Researcher: The target is an S-layer homology domain-containing protein from Pontibacillus: MKFKDFDKDDFGFKEVQDLVMKDIIHGFMDNTFKPQNKITVRQAEILLENSTDEEVEVEMEGDLTFGKLAELFVDTLDLGETGSFEENVETMKDAGIFTEVEYTANDNVPRVKFSIFLHRALNN

The starting binder is a nanobody: QVQLQESGGGLVQAGGSLRLSCAASGSISSNYWRTWYRQAPGKQREWVATMNSSGSANYASSVEGRFTLSRDNAKNTVYLQMNSLKPEDTAVYYCNLDDLKPSYWGQGTQVTVSS

The predicted pose of the binder on its target:
């Protein structure tokens, strides 16, 4: 698997490769992955449905932020009770999905980071 | 521990150019990217451009064709050449290493583009 914009030594490549082999995520027709592109809430929900066989309702629009990602994962993956951003971050850390990196609730989630978080969730 | 310092911002007229620098101190793993973000007052921080571990550059669509990344490995520095600047490019510009732990956001460098 080769992408014009994402090399085998890049951060997140192995996680993305595994997700592609499982038909959970894929690149674009121009052979790009777009690892730094923001991802929408709808795209994240579709990727969760592809990986968990759960049907996720698409009720929100807009870009996926770390705040929404944490809430979506805690709820959809049944990791605990959803709460404040700080509470959800701790739940995501306990699940091995987030690390000790500082997360800003209103920052957009890049595709490569979403892919890493999803891969961690599926393999923990 | 790695520290990043942004520099090169300033006031420029629309159509002008600026060159930003992101200098890193300490050791950097080849897996760490050097990424520019920007944030205008009252808006979300947005991705601008990334130099990946192999030295390839990728750009947000809003800046592609106008902004160019380069690097000087001897100085451990990544540069953002910003040409054809627009008032919409006015923001504080930040350099970051994605997935470095802990993540640090420095003070940034202000770019102001007057019409």
């Amino acid at each position: 698997m080769k992408f014009k914009d994402f090399d085998k030594d890049d951060f997140g490549f192995k996680e993305v490769q595994d997700l592609v082999m499982k038909d959970i995520i894929h690149g674009f027709m121009d052979n790009t992955f777009k690892p730094q592109n923001k991802i929408t809430v709808r795209q994240a929900e579709i990727l969760l449905e592809n990986s968990t066989d759960e049907e996720v309702e698409v009720e929100m629009e807009g870009d996926l932020t770390f705040g929404k990602l944490a809430e979506l994962f805690v709820d959809t993956l049944d990791l605990g009770e959803t709460g404040s951003f700080e509470e959800n971050v701790e739940t995501m850390k306990d699940a091995g999905i987030f690390t000790e990196v500082e997360y800003t609730a209103n920052d957009n989630v890049p595709r490569v980071k979403f892919s890493i978080f999803l891969h961690r969730a599926l393999n923990n | 521990q790695v520290q990043l310092q942004e520099s090169g911002g300033g006031l420029v007229q629309a159509g002008g150019s600026l060159r930003l620098s992101c200098a890193a101190s300490g050791s950097i793993s080849s897996n760490y990217w050097r990424t520019w973000y920007r944030q205008a007052p009252g808006k979300q921080r947005e991705w601008v451009a990334t130099m990946n571990s192999s030295g390839s550059a990728n750009y947000a669509s809003s800046v592609e064709g106008r902004f160019t990344l380069s690097r000087d490995n001897a100085k451990n520095t990544v540069y953002l050449q910003m040409n054809s600047l627009k008032p919409e490019d006015t923001a504080v510009y930040y350099c970051n290493l994605d997935d470095l732990k802990p993540s640090y956001w420095g003070q940034g460098t202000q770019v102001t583009v007057s019409s």

How does it sit on the target?

Modeller: The structures and outcomes here are all computed predictions, with no laboratory measurement behind them. Numbering is sequential along each chain, rather than by an antibody scheme.

The binder's W33, in CDR1, nestles among target F6, D10, F11, P35, Q36 and V112. In CDR2, N52, S53 and S54 make hydrogen bonds to an acidic target loop, at D7 and D10. Target Q36 is hydrogen-bonded by the binder's T35, T50 and D98 and rests against framework W47. In CDR3, D98 also forms a salt bridge with target K113, and D99 lies against target F11. Framework Q44 and R45 reach target N106, D107 and N108.

Researcher: Does S53T+S103H make the association less stable?

Modeller: Yes, it is predicted to be much less stable. Binder S53 hydrogen-bonds to target D10 through both backbone and side chain, while S103 in CDR3 only grazes target V101 and E102. The mutant cannot be placed reliably, and neither substitution can be blamed individually.

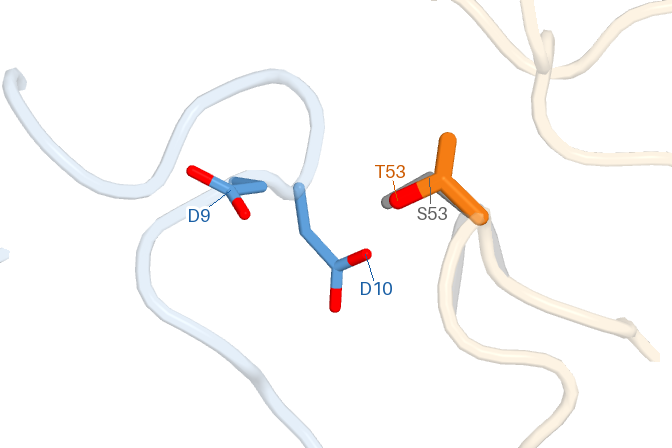
S53T overlaid on the earlier pose near target D9 and D10, with the old side chain gray, the new one orange and target residues blue. Dashes in these pictures mark polar contacts in a single prediction; some don't hold up in repeat predictions, and the text doesn't count them.

Researcher: What does D98N+K101R do to binding?

Modeller: It greatly weakens predicted binding, leaving no dependable pose. Binder position 101, which brushes target V101, stays positive, but position 98 loses the charge that pairs with target K113. That loss is a plausible cause, though this pair does not isolate it.

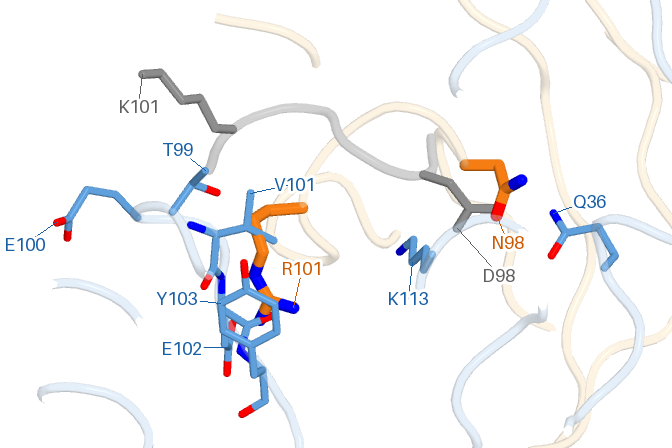
D98N+K101R overlaid on the earlier pose, with target Q36, V101 and K113 among the residues drawn.

Researcher: Were the binder to carry S103A alone, how would it fare?

Modeller: Likely worse than the current lead, which is still the starting design. Alanine skims target V101 and E102 just as serine does. The hydroxyl may matter to the binder's own loop, but the contacts do not explain the decline.

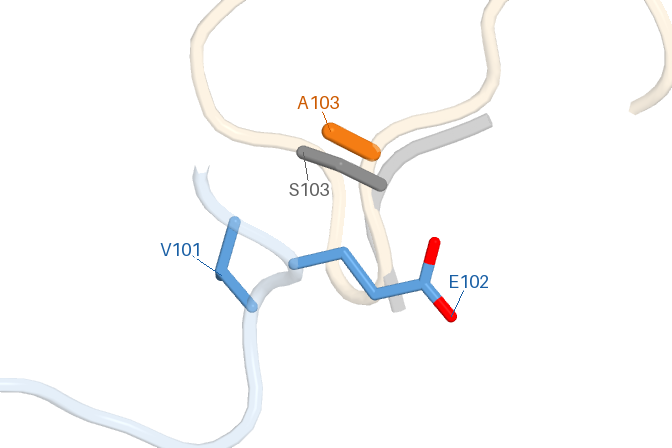
S103A beside target V101 and E102.

Researcher: Would you keep S103P or drop it?

Modeller: Drop it; predicted binding suffers badly. Proline sits more closely against target V101, but binder T50 stops packing against target Q36. Its rigid ring may reshape CDR3 and disturb the fit elsewhere.

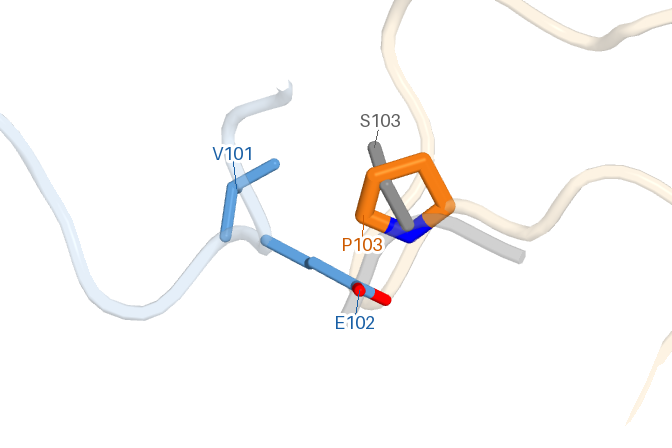
S103P beside target V101 and E102.

Researcher: Is G55D+K101E expected to keep, gain or lose binding?

Modeller: It is expected to gain binding, and becomes the current lead. Where lysine merely grazes target V101, glutamate lies against target T99 and V101 and hydrogen-bonds to T99. Binder D98 also takes over from D99 against target F11. Position 55 in CDR2 has no lasting contact either way, so the contacts point to K101E, without proving it responsible.

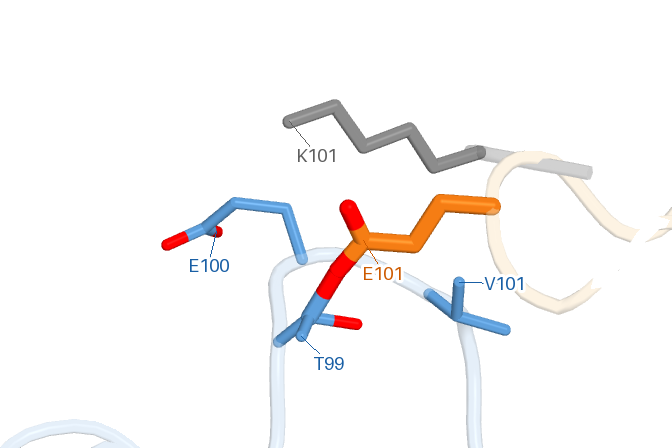
K101E beside target T99, E100 and V101.

Researcher: Does adding N58T+L100I make the association less stable?

Modeller: No, predicted stability is about the same, so the current lead stands. Position 58 in CDR2 still only brushes target D5. In CDR3, isoleucine keeps leucine's contact with target F11 but not I116, and binder E101 stops packing against target V101. Those lost contacts appear dispensable here.

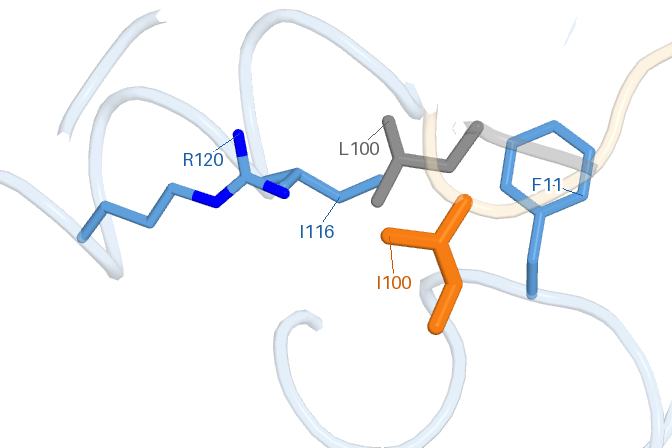
L100I with target F11, I116 and R120.

Researcher: What does T50G do to binding?

Modeller: It sharply weakens modelled binding, and no reliable pose emerges. Binder T50 hydrogen-bonds to target Q36, and glycine has no side chain to do so. Losing that bond, perhaps along with a loosening of the strand at the base of CDR2, could explain the result.

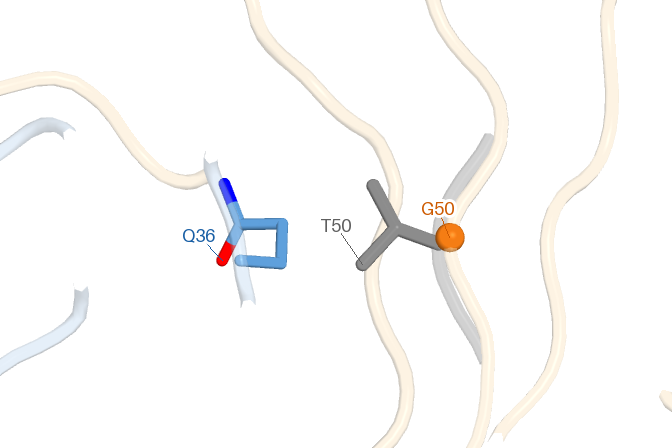
T50G beside target Q36.

Researcher: With S54R, how would the binder fare against the current lead?

Modeller: Likely far worse, with its placement uncertain. Binder S54 hydrogen-bonds to target D7. Arginine might seem suited to that acidic loop, but it is probably too bulky for a spot where a small serine fits.

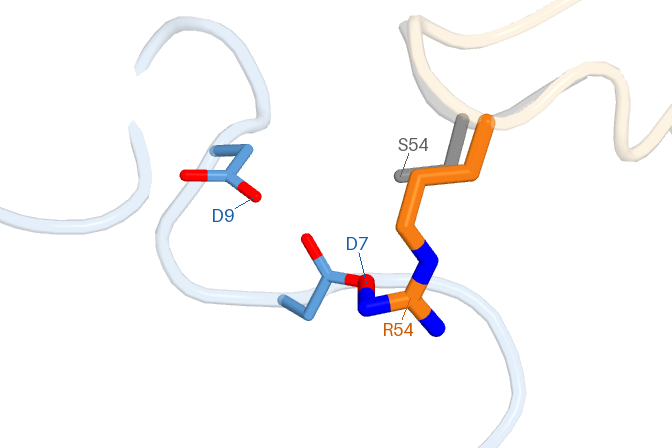
S54R near target D7 and D9.

Researcher: Would you keep or drop W33Q+D98F?

Modeller: Drop it; computed binding suffers severely, and the mutant has no convincing pose. Glutamine cannot match the broad ring that binder W33 sets among target F6, F11, P35 and V112. Phenylalanine at binder 98 cannot form the salt bridge to target K113. Either loss might be enough.

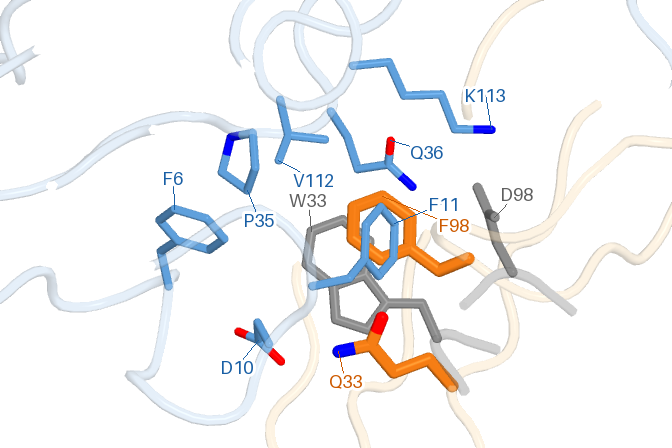
W33Q+D98F overlaid on the earlier pose, with target F6, D10, F11, P35, Q36, V112 and K113.

Researcher: Should D98Y+P102Y keep, gain or lose binding?

Modeller: It is predicted to lose a great deal. Tyrosines replace both the acid paired with target K113 and a CDR3 proline that skims target V101. No trustworthy pose remains, so lost charge, added bulk and altered loop shape are all possible causes.

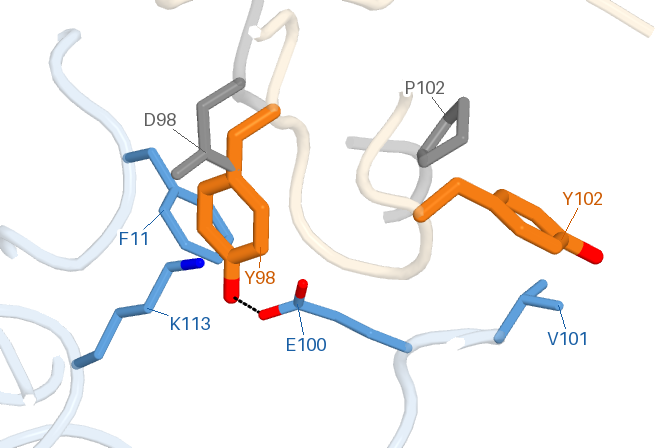
D98Y+P102Y with target F11, E100, V101 and K113.

Researcher: Does D98L by itself destabilize the association?

Modeller: Yes, the modelled association becomes far less stable, with no settled pose. Binder D98 both touches target F11 and pairs with target K113. Leucine is fairly close in shape and could suit the phenylalanine, but has no charge. This single substitution suggests that the carboxylate is what matters.

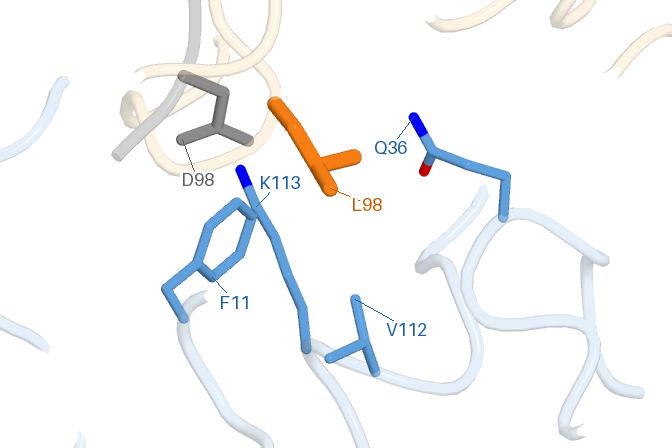
D98L overlaid on the earlier pose, near target F11, Q36, V112 and K113.

Researcher: What does N58S+E101G do to binding?

Modeller: It weakens predicted binding greatly, and the pose becomes uncertain. Binder N58 hardly reaches target D5, whereas E101 engages target T99 and V101. Glycine removes that side chain and makes CDR3 more flexible, which seems the likelier cause, though N58S may contribute.

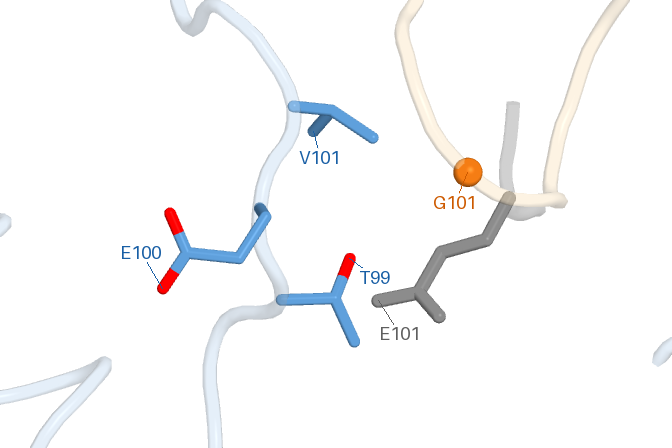
E101G beside target T99, E100 and V101.

Researcher: Were the binder to carry N31D, how would it compare?

Modeller: Likely far worse than the current lead, and it cannot be placed with confidence. N31 in CDR1 only brushes target D9, but that residue lies in an acidic stretch. A new negative charge there may be repelled even without close contact.

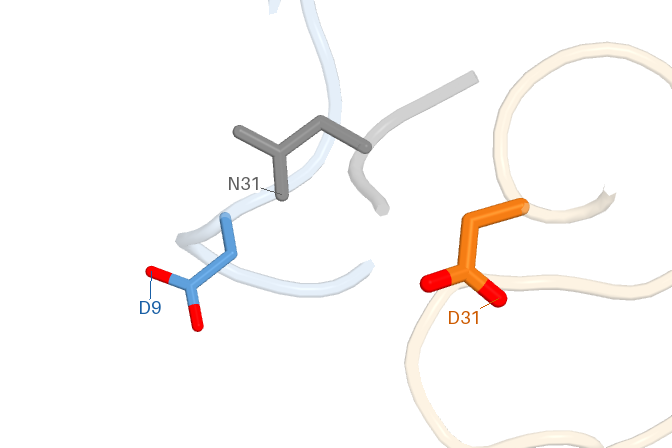
N31D overlaid on the earlier pose, near target D9.

Researcher: Is D98Y+E101Y one to keep or drop?

Modeller: Drop it; predicted binding falls steeply, with no dependable pose. Both CDR3 acids become bulky, neutral rings. That rules out the salt bridge to target K113 and probably disrupts the hydrogen bond to target T99.

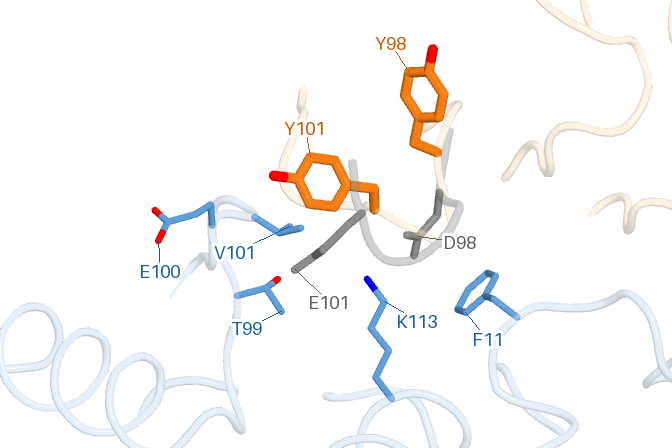
D98Y+E101Y overlaid on the earlier pose, with target residues including F11, T99, V101 and K113.

Researcher: Is D98R+E101F likely to keep, gain or lose binding?

Modeller: It is predicted to lose binding heavily. Arginine puts a positive charge where the binder faces target K113, so repulsion is plausible, and phenylalanine's side chain cannot hydrogen-bond to target T99. The pose is unreliable, and the two effects cannot be separated.

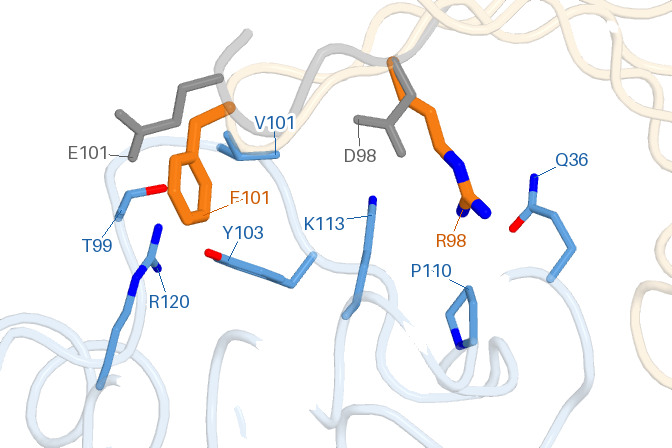
D98R+E101F overlaid on the earlier pose, with target residues including T99, V101, K113 and R120.

Researcher: Does L100A make the association less stable?

Modeller: No, it is predicted to become more stable, and this mutant is now the current lead. Leucine lies against target F11 and I116, while alanine keeps only F11. A smaller side chain may let CDR3 settle more comfortably, although the contacts alone do not explain the gain.

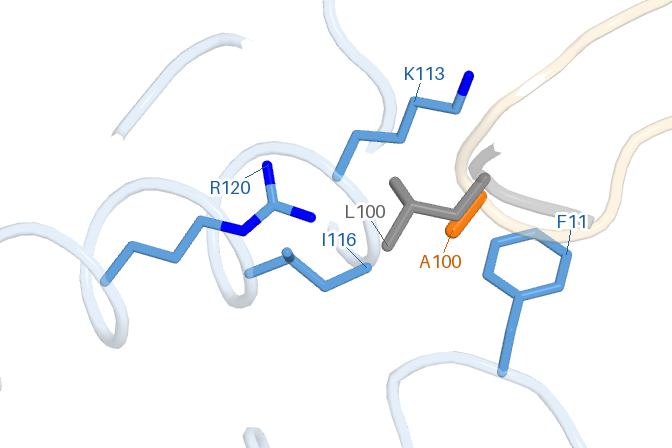
L100A with target F11, K113, I116 and R120.

Researcher: What does N31K do to binding?

Modeller: Nothing notable; predicted binding holds steady, and the substitution is not carried forward. A glancing contact with target D9 gives way to one with target F11, and no salt bridge forms. Binder position 31 seems to reject a negative charge without rewarding a positive one.

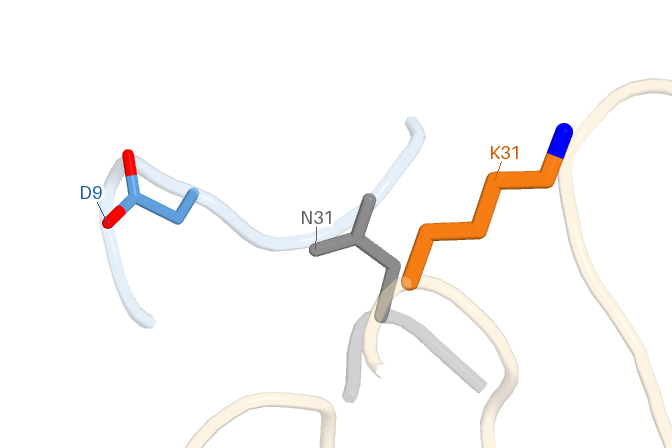
N31K near target D9.

Researcher: Were the binder to carry S53N+A57P, how would it fare?

Modeller: Likely better, so it becomes the current lead. Binder N53 keeps the hydrogen bonding to target D10 and now also rests against target D7 and D10. Its neighbours N52 and S54 trade their bonds to target D7 for bonds to the backbone of target D5, with S54 also packing against D5. Binder position 57 has no lasting contact before or after, but proline might stiffen CDR2, so either substitution could contribute.

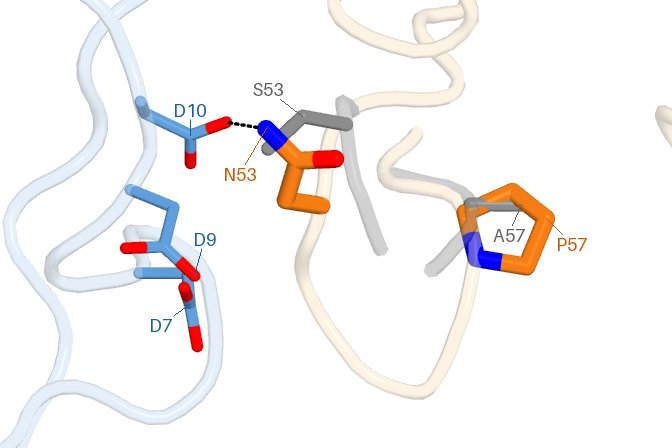
S53N+A57P with target D7, D9 and D10.

Researcher: Which design is best overall?

Modeller: The one carrying S53N+G55D+A57P+L100A+K101E, which is predicted to bind far better than the start and has a confidently modelled interface: QVQLQESGGGLVQAGGSLRLSCAASGSISSNYWRTWYRQAPGKQREWVATMNNSDSPNYASSVEGRFTLSRDNAKNTVYLQMNSLKPEDTAVYYCNLDDAEPSYWGQGTQVTVSS

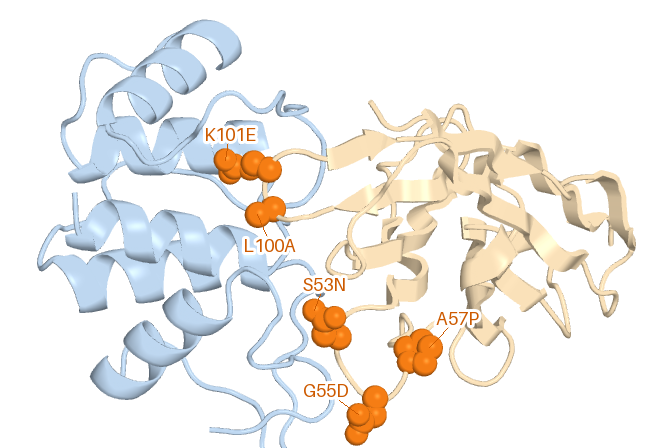
The whole final complex, with the target pale blue, the binder pale orange and side chains that differ from the start as orange spheres.

Researcher: What does this target want from a binder?

Modeller: In CDR3, the predictions favor aspartate at 98, paired with target K113; every mutant replacing it fares far worse. They favor a small alanine at 100, which in the final design touches target F11 and bonds to K113 through its backbone. Glutamate at binder 101 also looks suitable, bonding to target T99 and, in the final design, forming a salt bridge with target R120, though it is never changed alone.

The binder's W33 supplies a broad aromatic surface against the patch around target F6, F11 and P35, while the hydroxyls of binder T35 and T50 hold target Q36. Compact, neutral polar side chains at binder 52 to 54 suit the target's acidic loop from D5 to D10. Framework Q44, R45 and W47 keep their contacts but are untested.

The predictions argue against an acid at binder 31, arginine at 54, glycine at 50, and replacing the serine at 103, however slight its contact looks.